Side-chain recognition between a nanobody and a transposon-transfer assisting protein

Target, a transposon-transfer assisting protein from Bacillota: MMEFTHDEKILILIYQTGTRKDLIETLEQMKAQLDYDETELKEMSESLLLKLNRMSDKEFDGLCFYPDI

Starting binder, a 119-residue nanobody (VHH): QVQLQESGGGLVQAGGSLRLSCAASGSFDSIRRMGWYRQAPGKLRELVAAILDVGIPLYADSVKGRFTISRDNAKNTVYLQMNSLKAEDTAVYYCNAFIREGSRYSEYWGQGTQVTVSS

The site was largely helical. On the target, I10, L11, L13, I14, L41 and M44 offered hydrophobic surface, with acidic D7, E38 and E40 nearby, while Y15, T17, T26, Q29 and M30 formed a region of mixed polarity. The starting nanobody placed its CDR1 loop against target I14, CDR2 on the mixed region and CDR3 across the hydrophobic surface.

All structures and binding effects described here were computed, and experiments would be needed to confirm them. Each mutant was compared with its parent, the best design up to that point. Numbering is sequential rather than by an antibody scheme, and residues belong to the binder unless assigned to the target.

1. R100G removed a CDR3 side chain that lay against target E38 and formed a salt bridge with it. The mutation was predicted to be tolerated, with no advantage, and the parent was kept. Glycine made no persistent contact, while the backbone of V54 gained a hydrogen bond to target Q29. The ion pair apparently contributed little overall, as is common where water competes for charged groups.

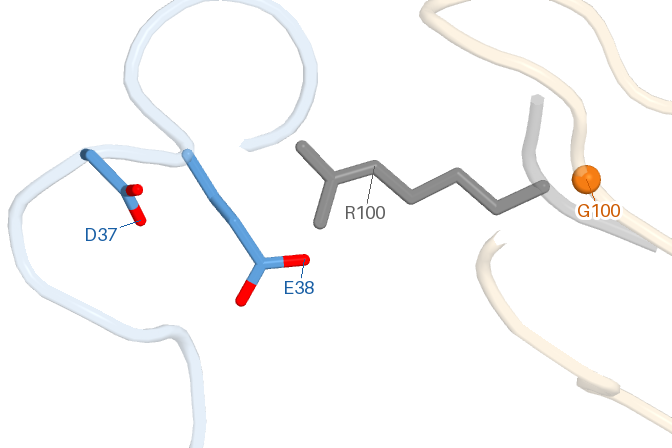
R100G beside target D37 and E38, with the old side chain in gray, the new one in orange and target residues in blue. Each close-up shows one of several predicted models, with close polar atoms joined by dashes; the description keeps to bonds found in a majority of the models.

2. R32A shortened a CDR1 arginine that touched target I14 and paired with target E38. The mutant scored above the parent and replaced it. Alanine still reached target I14. Elsewhere, R100 shifted its packing from target E38 to target L41, and R104 gained a salt bridge to target D7. The benefit may have come from this adjustment of CDR3, since alanine added no contact of its own.

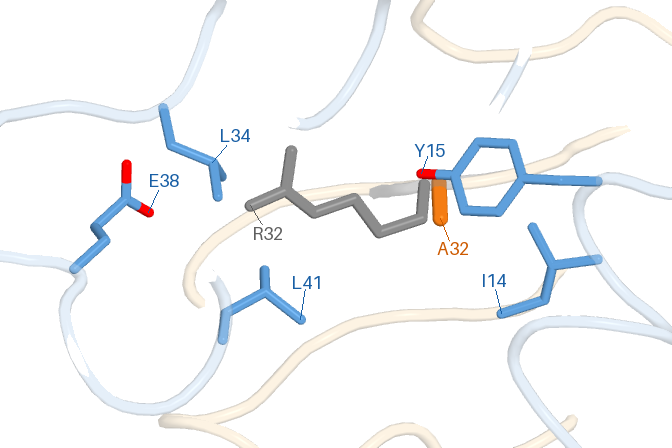
R32A with target I14, Y15, L34, E38 and L41.

3. L58Y put an aromatic ring in place of a CDR2 leucine that rested on target T17. The predicted effect was neutral, and leucine stayed. Tyrosine only grazed target T17, although F98 picked up contact with target L13. The larger side chain seemed to find no additional surface to cover.

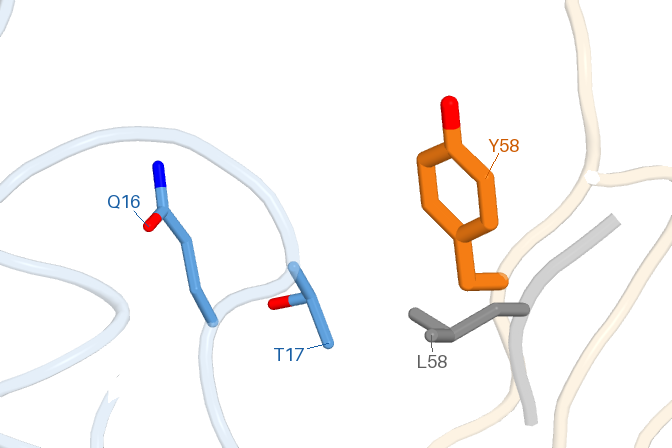
L58Y beside target Q16 and T17.

4. R33Y/L52I/Y105I altered all three loops. R33 had hydrogen-bonded to the backbone of target L13 and I14, L52 had leaned on target Y15, and Y105 had covered target I10, L11, I14 and L41. The combination was predicted to be severely damaging and was discarded. No reliable binding arrangement emerged. Loss of the arginine's hydrogen-bond donors or of the broad ring at 105 was a plausible cause, but the effects could not be separated.

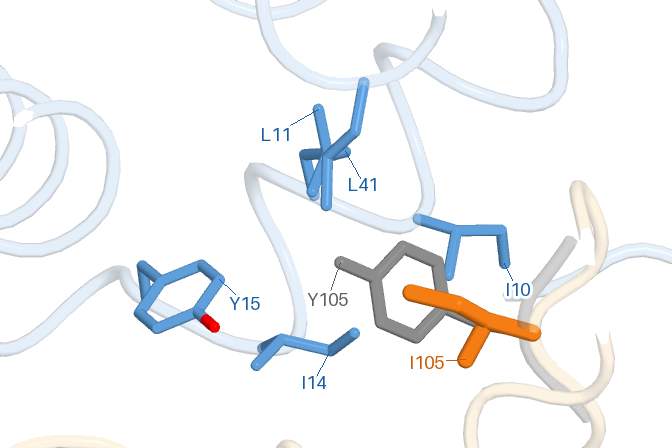
Y105I, overlaid on the parent's pose, with target I10, L11, I14, Y15 and L41.

5. L52T placed a smaller, partly polar residue where CDR2 met target Y15. This mutant scored about level with the parent and was not adopted. Threonine maintained the contact with target Y15, suggesting that a modest amount of nonpolar surface was enough at this position.

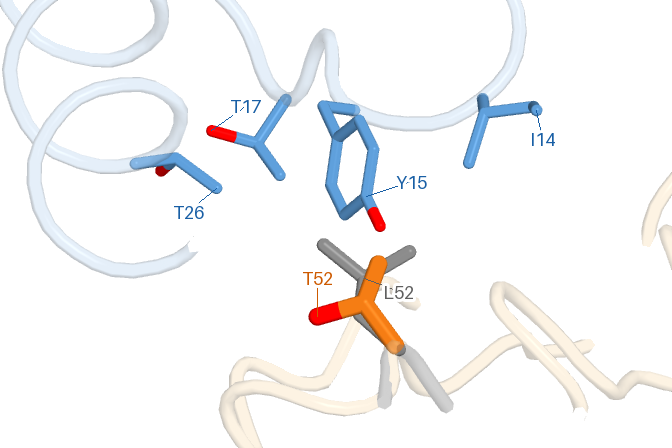
L52T with target I14, Y15, T17 and T26.

6. E107Y replaced a CDR3 glutamate that only brushed target P67. The predicted effect was strongly negative, so glutamate was retained. The mutant could not be placed on the target with confidence. The original contact was too slight to explain this, and a role in supporting the shape of the loop remained conjecture.

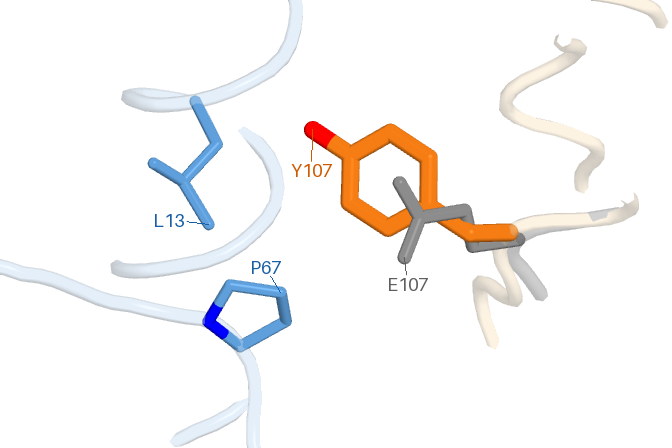
E107Y, overlaid on the parent's pose, near target L13 and P67.

7. V54N introduced an amide into CDR2, where valine nestled against target Q29 and M30 and hydrogen-bonded to that glutamine through its backbone. The mutant scored far below the parent and was set aside. Its binding geometry was uncertain. Asparagine is close to valine in size but costly to remove from water, so it probably suited the nonpolar side chain of target M30 poorly.

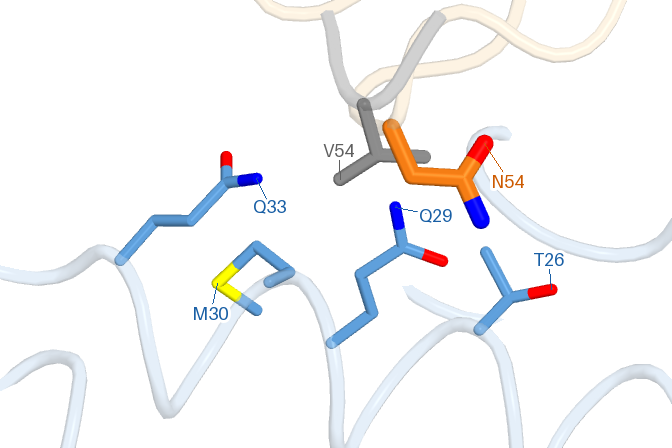
V54N, overlaid on the parent's pose, with target T26, Q29, M30 and Q33.

8. L52Y/R100K/S103I changed CDR2 and CDR3 together. L52 had touched target Y15, R100 had paired with target E38 while lying on target L41, and S103 had hydrogen-bonded to target E40. The set was predicted to be highly damaging, and the parent stood. No well-defined complex was obtained. Tyrosine may have crowded a position that accommodated leucine and threonine, although the shorter cation at 100 or the branched residue at 103 could also have contributed.

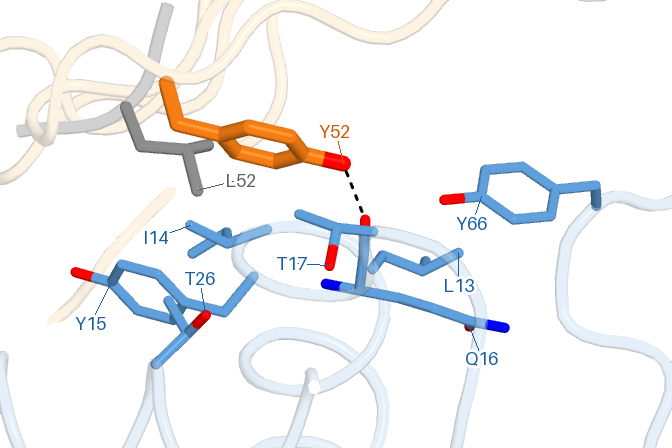
L52Y among target residues including I14, Y15, Q16, T17 and T26.

9. S103L/R104N/Y105F rewrote three consecutive CDR3 residues, which had supplied a hydrogen bond to target E40, a salt bridge to target D7 and a ring over the hydrophobic surface, respectively. Together they were predicted to be tolerated, but none was carried forward. Leucine lay against target E40 and L41, asparagine had no lasting partner, and F98 gained contact with target L13. Phenylalanine preserved the contacts with target I10, L11, I14 and L41. The tyrosine hydroxyl thus appeared dispensable, and the lost polar interactions were either minor or offset by new packing.

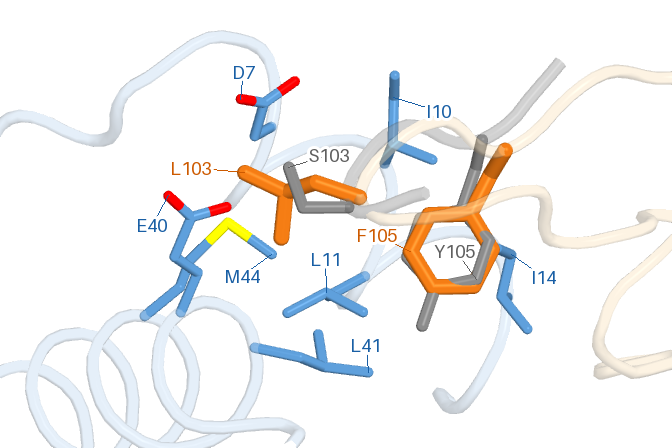
Y105F and S103L with target D7, I10, L11, I14, E40, L41 and M44.

10. A32P/R33K/S103W changed both CDR1 residues that touched target I14, including the arginine bonded to the target backbone, along with the serine bonded to target E40. The predicted effect was negative, and the parent was kept. Proline contacted target I14 and Y15, while tryptophan reached target D7 and hydrogen-bonded to target E40. Lysine still touched target I14 but made no backbone hydrogen bonds. Loss of arginine's planar array of donors was a likely cause, though proline could also have strained the loop.

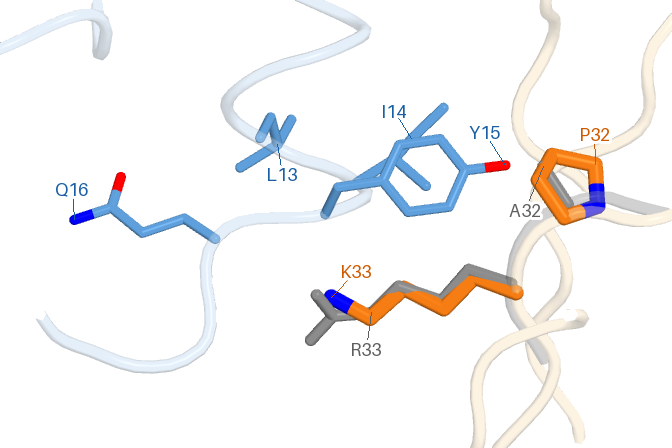
R33K and A32P with target L13, I14, Y15 and Q16.

11. F98M exchanged a CDR3 ring seated on target I10 and I14 for a flexible hydrophobic chain. The mutant scored much the same as the parent, which remained in place. Methionine touched target I14 and I69. Meanwhile A32 lost contact with target I14, Y105 lost target L41, and the salt bridge from R104 to target D7 disappeared. Position 98 apparently did not require an aromatic ring when another sizeable nonpolar group was supplied.

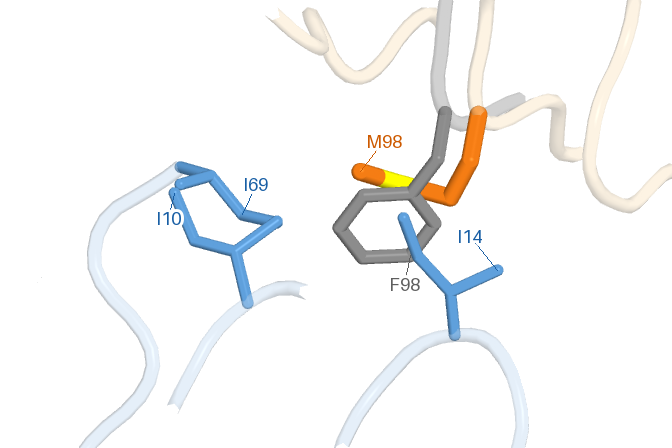
F98M with target I10, I14 and I69.

12. D53M substituted a nonpolar chain for the CDR2 aspartate that lay against target Y15 and hydrogen-bonded to it. The mutation was predicted to be severely damaging and was dropped. The modelled complex was too uncertain for contacts to be assigned. Methionine is a poor hydrogen-bond acceptor, so it probably could not replace the short carboxylate as a partner for the tyrosine.

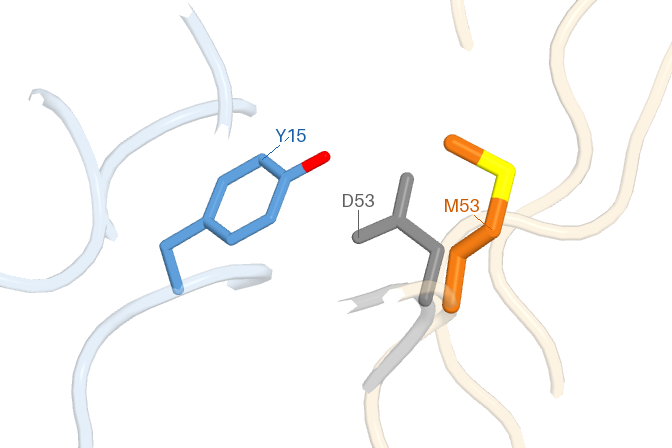
D53M beside target Y15.

13. D53E kept the charge of that same partner of target Y15 and lengthened it by one methylene group. The mutant scored far below the parent, and aspartate stayed. Again no dependable pose was found. Taken with D53M, this suggested that charge alone was insufficient, and that aspartate's short reach, or its influence on the loop conformation, was what mattered.

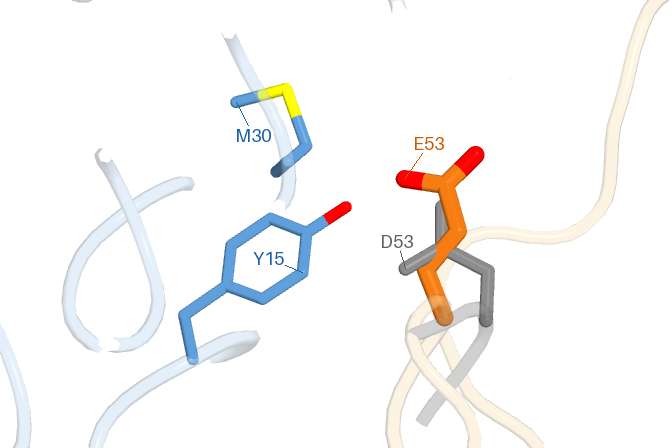
D53E, overlaid on the parent's pose, with target Y15 and M30.

14. L58D/S103G/Y105F altered the leucine on target T17, the serine bonded to target E40, and the tyrosine on target I10, L11, I14 and L41. The predicted effect was positive, and all three mutations joined R32A in a new parent. Aspartate still touched target T17, glycine had no stable contact, and phenylalanine covered target I10, I14 and L41. R33 lost its hydrogen bond to the backbone of target L13 but kept the one to target I14. These contacts did not explain the gain. Glycine may have eased a turn in CDR3, or aspartate may have suited the polar surroundings, but no mutation was tested alone.

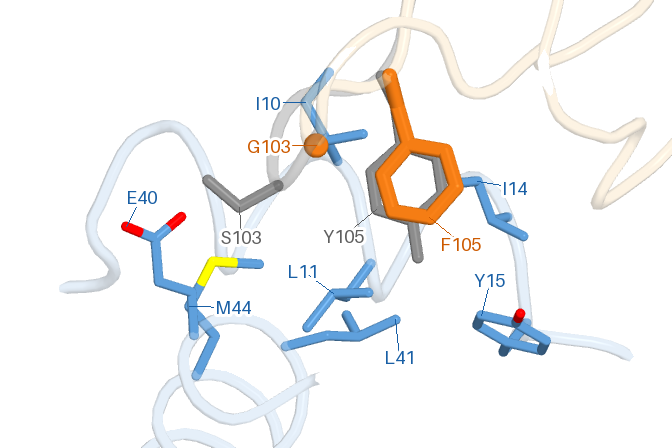
Y105F and S103G with target I10, L11, I14, Y15, E40, L41 and M44.

15. A32K returned a long, positive side chain to the CDR1 position where alanine touched target I14. It was predicted to be advantageous, and the mutant became the parent. Lysine lay against target I14 without forming a salt bridge. R100 switched its ion pair from target E38 to target E40, and F105 extended its contacts to target M44. Positive charge itself was therefore unlikely to have been the drawback of the original arginine, although the background had changed. Both favorable mutations at 32 may have acted partly through the seating of CDR3.

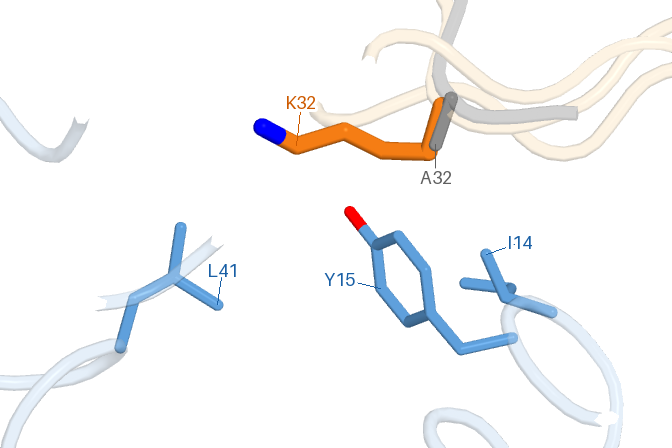
A32K with target I14, Y15 and L41.

16. K32W/L52Y/G103H put an aromatic residue in each loop. K32 had touched target I14, L52 had contacted target Y15 and T17, and G103 had scarcely reached target E40. The mutant scored far below the parent and was rejected. The nanobody adopted a different pose, with tryptophan on target D7 and I10, tyrosine against target H6 and hydrogen-bonded to target D7, and histidine just skimming target Y15. The added bulk probably did not fit the earlier arrangement. Both mutants containing L52Y fared very badly, which cast suspicion on it without isolating it.

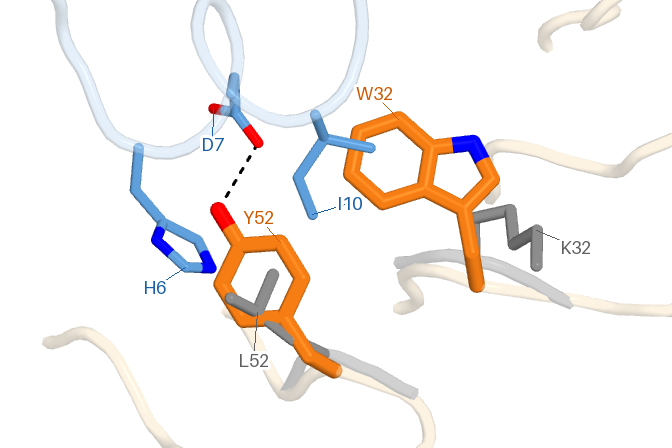
L52Y and K32W with target H6, D7 and I10, the parent overlaid on the mutant's pose.

The best design was mutant 15, which scored far above the starting nanobody and had a confidently predicted interface. It differed from the start by R32K/L58D/S103G/Y105F.

Final sequence: QVQLQESGGGLVQAGGSLRLSCAASGSFDSIKRMGWYRQAPGKLRELVAAILDVGIPDYADSVKGRFTISRDNAKNTVYLQMNSLKAEDTAVYYCNAFIREGGRFSEYWGQGTQVTVSS

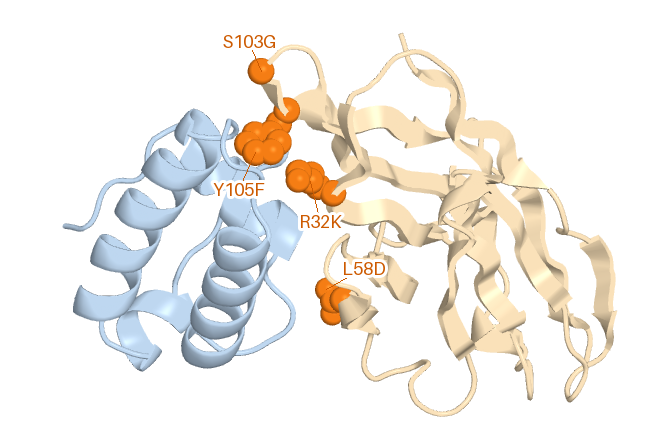
The final complex, with the target in pale blue, the binder in pale orange and side chains that differ from the start as orange spheres.

For this target, the predictions favored a binder that surrounded target I14 with nonpolar surface and added a few precisely placed hydrogen bonds. In CDR3, an aromatic ring at 105 covered target I10, L11, I14, L41 and M44, supported by phenylalanine or methionine at 98. In CDR2, the clearest preferences were for aspartate at 53, bonded to target Y15, and nonpolar valine at 54, against target Q29 and M30, with leucine or the smaller threonine at 52. In CDR1, lysine was preferred at 32, and arginine at 33 appeared valuable for its bond to the backbone of target I14, although it was changed only in combinations. Aspartate at 58 and glycine at 103 were favored as a set with phenylalanine at 105.

The predictions argued against lengthening the residue at 53, putting an amide at 54 or replacing E107 with tyrosine. Less directly, they disfavored a bulky ring at 52 and the loss of either R33 or the ring at 105. Salt bridges to the target's acidic residues could be lost or exchanged at little predicted cost, and seemed to matter less than hydrophobic fit and hydrogen-bond geometry.